# Edits to a minibinder against serine O-acetyltransferase

The target is serine O-acetyltransferase from *Aquabacterium*.

Target sequence: MSWAEVVAADLRANWGQGGWRGFVSAMLYHPGFSAVFHHRVAQAMWARGHKRIAQVLCKRNVVRTGCHLHLDARIGPGLSLPHPVGVVVGSGVVIGEGVTLYQNVTLGRGRGRSHYPFIEDRVVVYPQSVIAGGVRVGSGATIGACCLVMDDVPAGAVVRGRASSVPGPGLADMDGHATPH

Starting binder sequence: SDLDDLDALSDKDFLKLMVAMYKFMLARAKAEAEGSEESSKEASKAMKEFKKEMKKLAKKDPNFVENMVKYMKEKGYSDEVIDRYKDDYYFMMN

Co-folded model of the target and the binder:
């Protein structure tokens, strides 16, 4: 795909209107598309060896959108960021086509790990989830909110976060908040 | 995909505006990185070219802002956010 076709796919993924009207509207009003477009420009400069310019573009993107897409992440067309704030895509991460990342999602190397996640096509990652290490998330998988994913996820699988529960009356009657054993 | 081609890929105005924005972003980033008088002049020139493209497109669609506001309201944006973006649009056009 040409660079322009990639941007058009990003526009469709983040905004409902195409063409120059869609581009203007999304750049002004959709911080997710703005974040992705800034990254496409920054990465193009990075790949051509214009590292200082790319770093400035990346920094401006972080300041404006709260979204940190690392310059050497490889991100396929049609990245959707409904709420880019707190999204971190770490160095070396690979993202396929048509992926959706909600707010406060982290894709990165875990402590003591040497590899970054590989996110296949059409994966959806819901808010506040962390995907860490050399993990492969299979195409069309759904990662629920507040998940810590450190193992491979099969294609089409649904990973669910654990819902909080209110402890029974016995736990609620502890005095002084004793340290667990 | 023919509708996608007409709206996104075959639209000469879209390509021109995208290139103008790209050039402005590069020139501004270069000026910030280098700090030279020449790079600052390049950034100013690129901004003027981008504004020129925007003004040409605005003349083609005098209802653009009204349609934009309608779309933003449908997406649930607050009046405060909408007013700020309207101000940004008109500032860019002047």

All structures and binding outcomes here are computed predictions, not measurements.

## Phe14 to Ala, Met25 to Glu and Tyr85 to Phe

This design ranks far below the starting binder, which remains the baseline. In the baseline, binder Phe14 lies against target Leu11, Gly19, Trp20 and Phe23, Met25 against target Phe37, His38, Val41 and Leu57, and Tyr85 against target Leu28 and Tyr29. The edited binder cannot be placed reliably. Losing a ring or burying a charge could each be responsible.

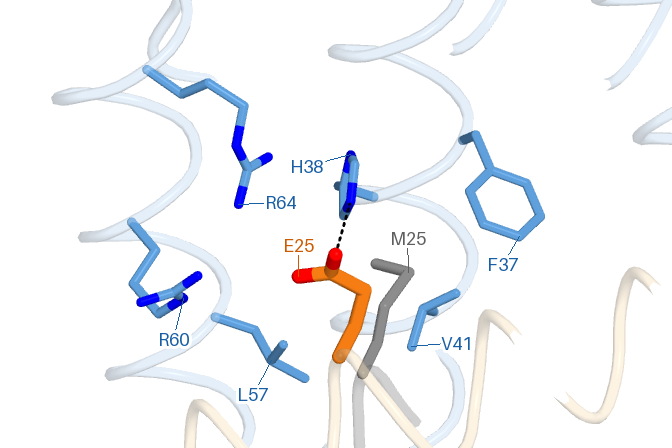
Met25 to Glu near target Phe37, His38, Val41 and Leu57, with the old side chain gray, the new one orange and target residues blue. Dashes in these pictures mark polar contacts in a single prediction; the text counts only contacts that most of the models share.

## Met18 to Thr and Ala29 to Lys

Together these edits are predicted to be very harmful. On the binder's second helix, Met18 reaches target Trp3, Ala4, Val7, Phe23 and Phe37, while Ala29 meets target Val56 and Leu57. No dependable complex emerges, plausibly because neither a short polar threonine nor a long charged lysine suits these nonpolar surfaces.

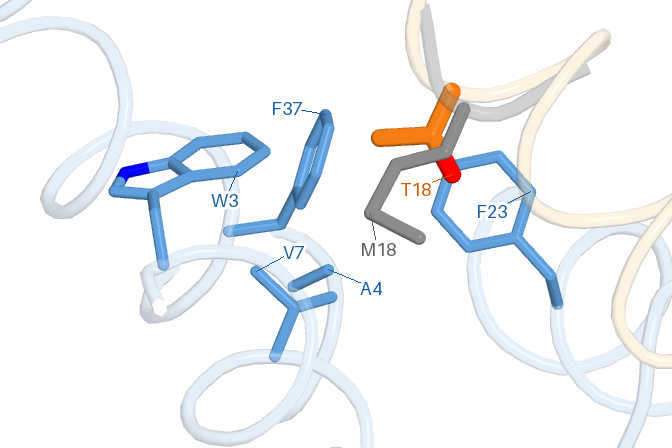
Met18 to Thr, overlaid on the baseline pose, near target Trp3, Val7, Phe23 and Phe37.

## Phe14 to Trp, Leu17 to Lys and Tyr89 to Phe

Predicted affinity is much lower. Binder Phe14 and Leu17 originally share target Phe23, whereas binder Tyr89 has no consistent partner. A larger ring might crowd the Phe23 patch, and lysine would bring charge to it, but the new arrangement is too uncertain to tell.

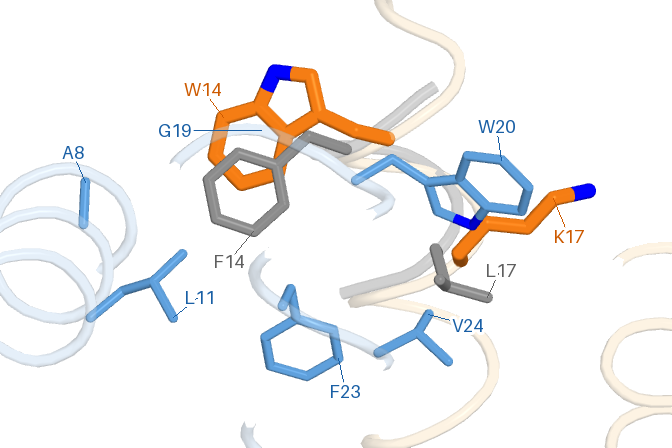
Phe14 to Trp and Leu17 to Lys near target Leu11, Trp20 and Phe23.

## Leu17 to Phe and Tyr85 to Leu

By the model, this design is far less likely to bind, and its position on the target is unresolved. The edits enlarge the binder side chain facing target Phe23 and remove the ring facing target Leu28 and Tyr29. Both replacements are hydrophobic, suggesting that shape also matters.

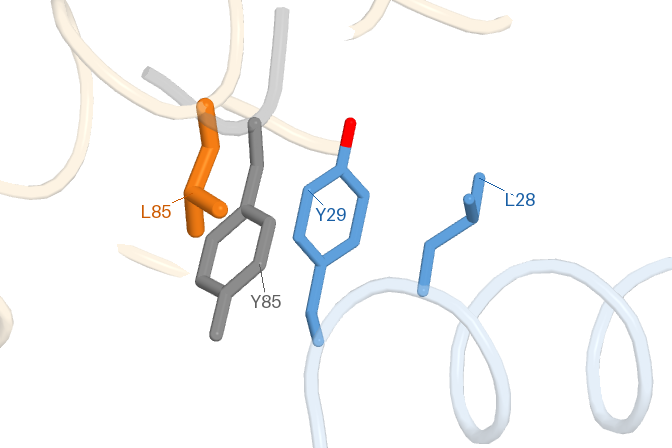
Tyr85 to Leu beside target Leu28 and Tyr29.

## Lys30 to Ile

With this single edit, the design ranks far lower. Binder Lys30 rests against target Ile53, and no trustworthy complex is predicted once it is replaced. Lysine's flexible stem may fit where branched isoleucine cannot, though this contact hardly explains so large a loss.

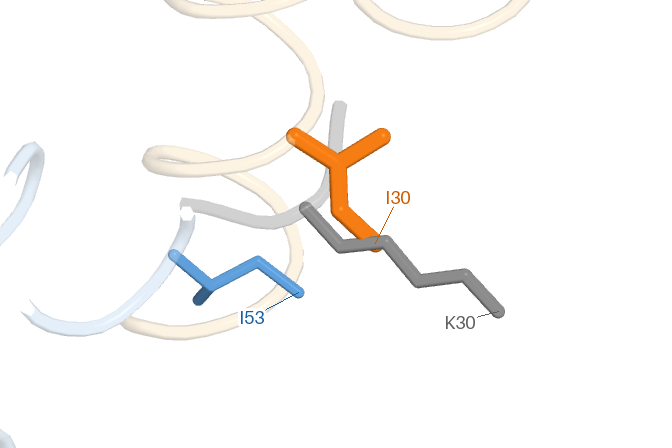
Lys30 to Ile beside target Ile53.

## Leu17 to Gln, Arg28 to Lys and Asp61 to Glu

The design is predicted to bind much more weakly. In the baseline, binder Leu17 touches target Phe23, Arg28 lies against target Arg60, and the loop residue Asp61 contacts target Trp20 and forms a salt bridge with target Arg21. The new contacts are uncertain. Polar glutamine is a plausible cause, although the two edits that preserve charge also alter reach.

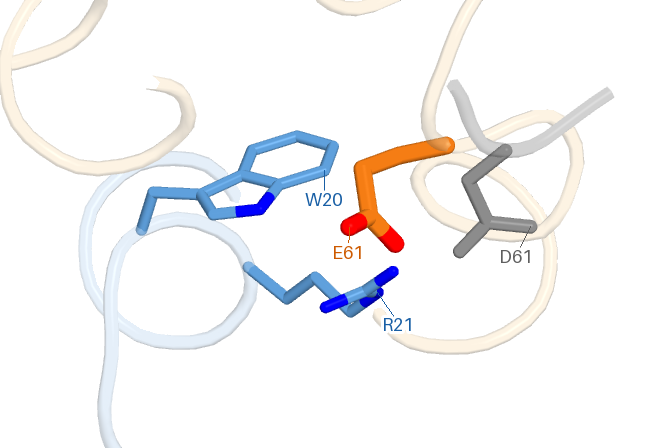
Asp61 to Glu, overlaid on the baseline pose, near target Trp20 and Arg21.

## Met25 to Leu, Leu26 to Val and Val81 to Glu

This design ranks higher and becomes the baseline, carrying all three edits forward. Binder Leu25 keeps target Phe37, His38 and Val41 but gives up Leu57, and binder Val26 keeps target Met45 but gives up Val41. Binder Met18 also loses target Phe23, while position 81 has no stable contact before or after. These losses do not explain the gain, and no single edit can be credited.

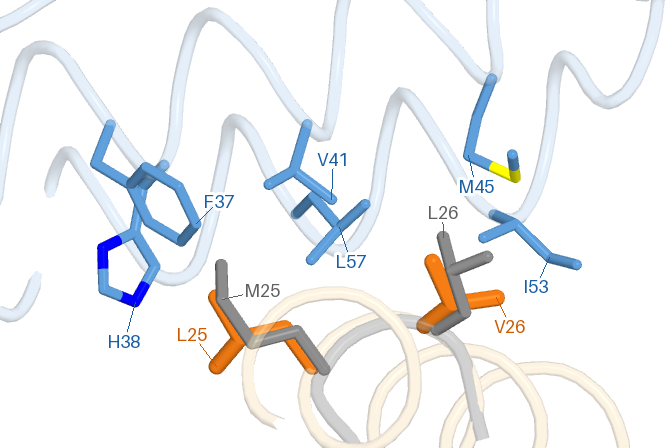
Met25 to Leu and Leu26 to Val near target Phe37, His38, Val41 and Met45.

## Leu3 to Tyr and Ala29 to Tyr

The pair is predicted to be strongly harmful and yields no reliable complex. Binder Leu3 has no regular partner, whereas Ala29 sits against target Val56 and Leu57. Crowding by a ring at position 29 therefore seems the likelier cause.

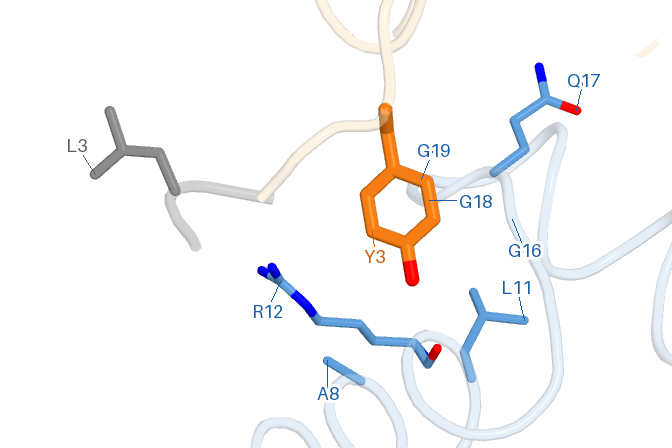
Leu3 to Tyr, overlaid on the baseline pose, near target Leu11, Arg12 and Gln17.

## Asp5 to Glu, Ala8 to Ile and Leu17 to Phe

Predicted affinity is lower than the baseline's. Two previously unengaged binder positions find partners: Glu5 forms a salt bridge with target Arg12, and Ile8 touches target Ala8. Binder Phe17 adds target Val24 to Phe23, and binder Met18 regains Phe23, but binder Phe14 loses target Leu11. The added contacts may come at the expense of the existing fit.

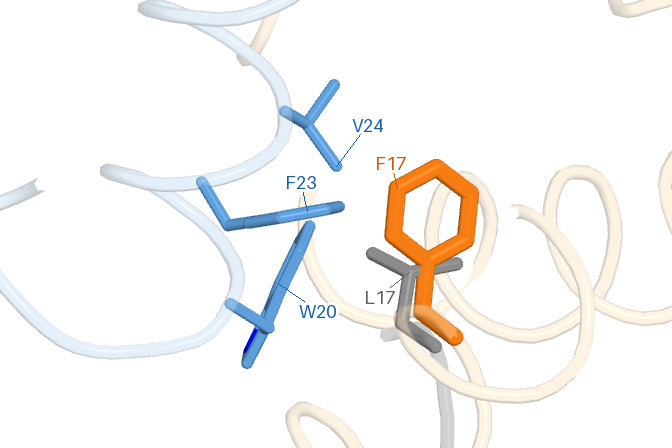
Leu17 to Phe near target Trp20, Phe23 and Val24.

## Ala8 to Leu and Ala29 to Phe

This design ranks much lower. Binder Leu8 finds no lasting partner, while Phe29 retains target Val56 and Leu57 and extends to Arg60. Binder Arg28 stops packing against that arginine, and binder Glu32 loses its salt bridge to target Lys59. Bulk at position 29 appears to disturb its neighbors.

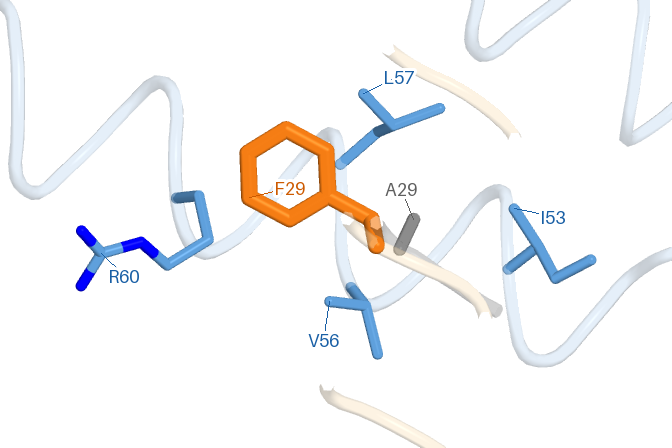
Ala29 to Phe near target Ile53, Val56, Leu57 and Arg60.

## Leu17 to Met, Ala29 to Ile and Ala33 to Leu

Much weaker binding is predicted, with no settled placement. In the baseline, binder Leu17 meets target Phe23, Ala29 meets target Val56 and Leu57, and Ala33 lies against target Arg52, hydrogen bonding to it through the backbone. Enlarging both alanines may hold this end of the helix away from the target.

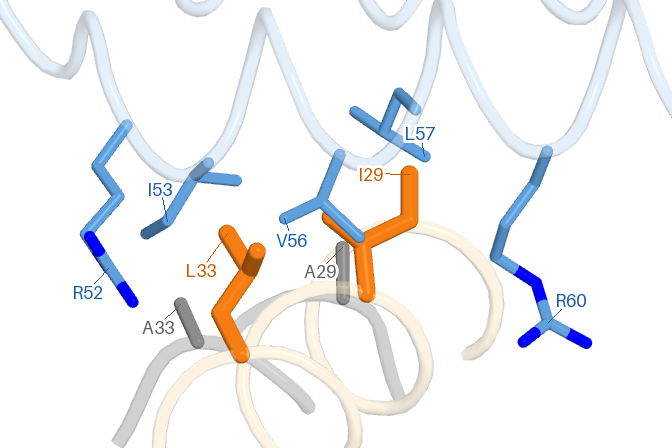
Ala29 to Ile and Ala33 to Leu, overlaid on the baseline pose, near target Arg52, Val56 and Leu57.

## Tyr89 to Leu

The edit is predicted to be harmless but brings no clear gain and is not kept. Binder Tyr89 only grazes target Leu28, and leucine contacts it more fully. Meanwhile, binder Tyr77 trades its hydrogen bond to the backbone of target Tyr29 for packing, so small changes may cancel.

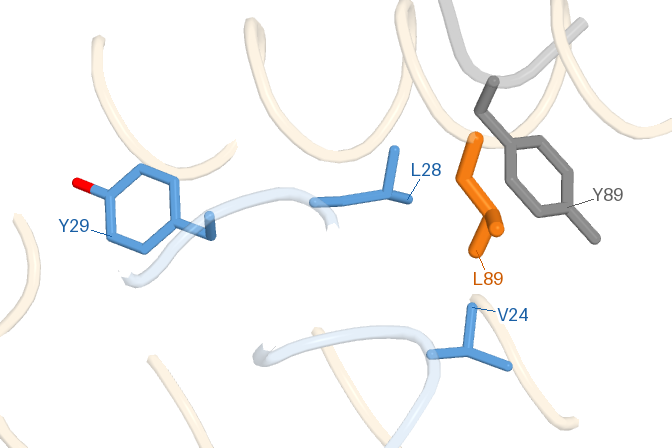
Tyr89 to Leu near target Val24, Leu28 and Tyr29.

## Leu3 to Ile

The design ranks about level with the baseline, which stands. Neither side chain engages the target consistently, which may explain the tolerance. Elsewhere, binder Tyr77 again swaps its hydrogen bond for packing, Glu81 touches target Tyr29, and Tyr85 hydrogen bonds to target Ser25, without evident benefit.

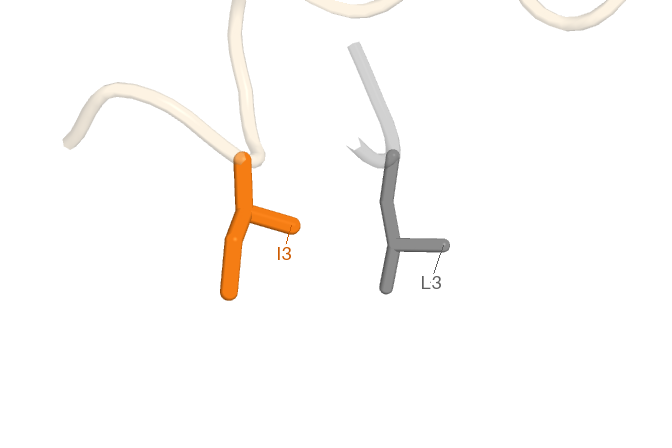
Leu3 to Ile, with the old binder overlaid on the new pose and no target residue close enough to draw.

## Met68 to Gln

This design is predicted to bind more tightly, and Gln68 joins the baseline. On the binder's fourth helix, methionine rests against target Ser25 and Tyr29, whereas glutamine hydrogen bonds to target Gln17 and Ser25. Binder Tyr71 gains packing against target Gln17 and hydrogen bonds to the backbone of target Trp15 and Gln17, although binder Tyr77 loses its bond to target Tyr29. An amide, able to donate and accept hydrogen bonds, seems to suit this polar patch.

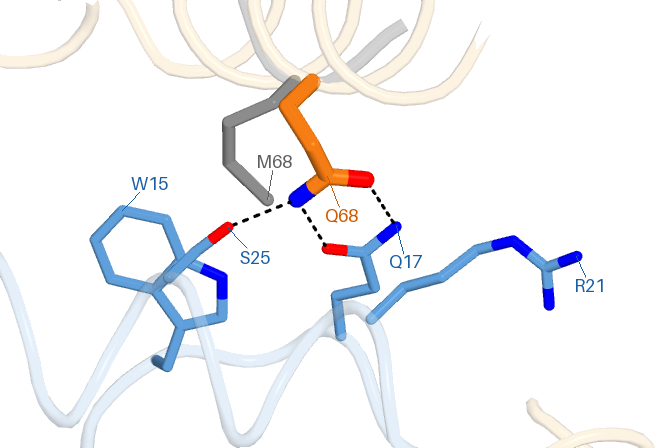
Met68 to Gln near target Trp15, Gln17, Arg21 and Ser25, with the old binder overlaid on the new pose.

## Arg28 to Leu and Tyr89 to Phe

Predicted affinity falls sharply. Binder Arg28 lies against target Arg60 despite the like charges of target Arg60 and Arg64. Leucine removes that repulsion but scarcely reaches Arg60. Binder Phe89 loses the contacts that tyrosine makes in this baseline with target Val24 and Leu28, and binder Gln68 and Tyr71 lose their bonds to target Gln17. These losses apparently outweigh any electrostatic relief.

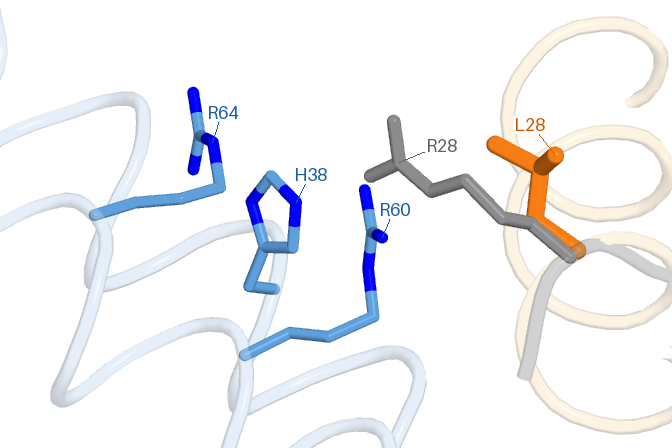
Arg28 to Leu near target His38, Arg60 and Arg64.

## Leu17 to Met and Phe64 to Leu

The model finds this design far less likely to bind. Binder Met17 spreads from target Phe23 to Trp20 and Val24, while binder Leu64 keeps target Trp20 and Arg21 but loses Val24. Binder Asp61 slips off target Trp20, and binder Tyr71 loses its hydrogen bonds to the target backbone. The Phe64 ring may help seat this region, though its role is not isolated.

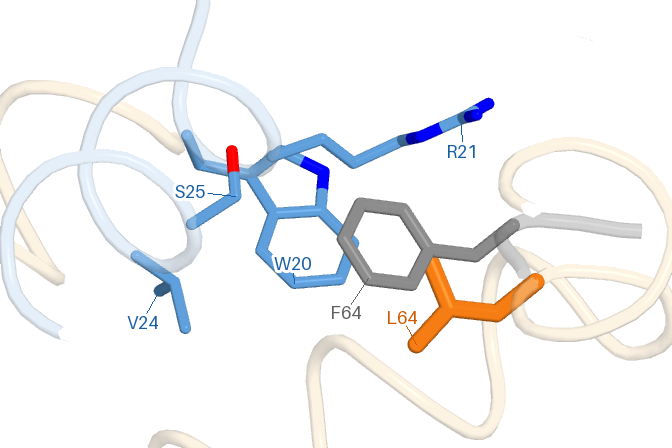
Phe64 to Leu near target Trp20, Arg21, Val24 and Ser25.

## Leu57 to Ile and Ala58 to Ile

Together these edits are predicted to be helpful, and both enter the baseline. On the binder's third helix, position 57 keeps target Trp20, while position 58, previously unengaged, reaches target Trp20 and Val24. Binder Leu17 also gains contact with Trp20, and binder Asp11 hydrogen bonds to its backbone. Further off, binder Asp88 gains packing while Glu81 and Tyr89 lose some. Fuller enclosure of the target tryptophan is a reasonable explanation.

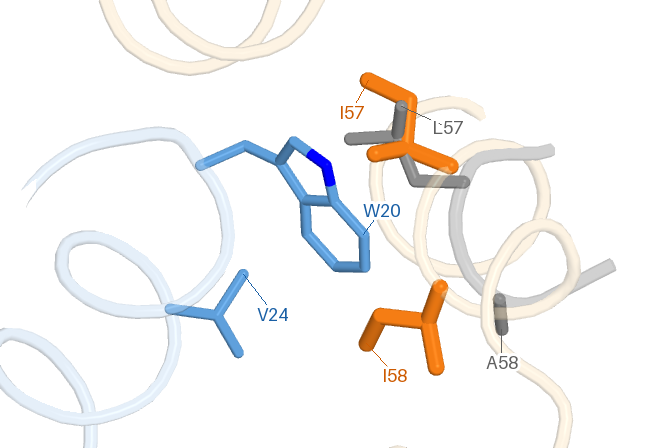
Leu57 to Ile and Ala58 to Ile beside target Trp20 and Val24.

## Tyr71 to Ile and Tyr89 to Asp

The design ranks lower, and neither edit is kept. Binder Ile71 still touches target Trp15 but loses target Gln17 and the hydrogen bonds to both residues' backbone. Binder Asp89 loses a marginal contact with target Leu28, and contacts made by binder Ile58, Met72 and Glu81 also recede. The missing hydroxyl and ring at position 71 probably contribute.

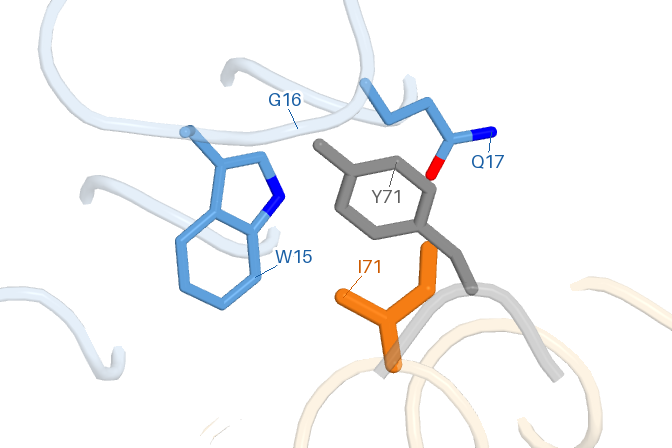
Tyr71 to Ile near target Trp15, Gly16 and Gln17.

## The final design and what the target favors

The best design ranks far above the start. It combines Met25 to Leu, Leu26 to Val, Leu57 to Ile, Ala58 to Ile, Met68 to Gln and Val81 to Glu.

Final binder sequence: SDLDDLDALSDKDFLKLMVAMYKFLVARAKAEAEGSEESSKEASKAMKEFKKEMKKIIKKDPNFVENQVKYMKEKGYSDEEIDRYKDDYYFMMN

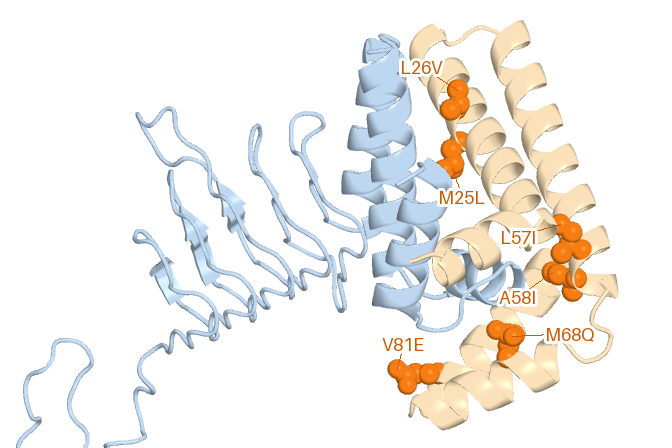
The final complex, with the target pale blue, the binder pale orange and side chains that differ from the start as orange spheres.

The predictions favor a hydrophobic face on the binder's second helix, where Phe14, Leu17, Met18, Met21, Tyr22, Leu25 and Val26 cover the target surface around Trp3, Phe23, Phe37, Val41 and Met45. Further along, they favor keeping binder Ala29 and Ala33 small, among the long, charged Arg28, Lys30 and Glu32, the last pairing with target Lys59 and Arg60.

Around target Trp20 and Val24, the preferred binder residues are nonpolar Ile57, Ile58 and Phe64, with Asp61 pairing with target Arg21. The target's Gln17, Ser25 and nearby backbone favor hydrogen bonding partners, supplied by binder Gln68 and Tyr71, while binder Tyr85 covers target Leu28 and Tyr29. Gln68 is the only gain traced to a single edit.

The predictions argue against bulk at binder position 29, isoleucine at 30, polar residues in the hydrophobic face and removal of the aromatic rings at 14, 64, 71 and 85. Every design replacing binder Leu17 also ranks lower. Apart from Lys30 to Ile, these cautions are inferred from designs with several edits.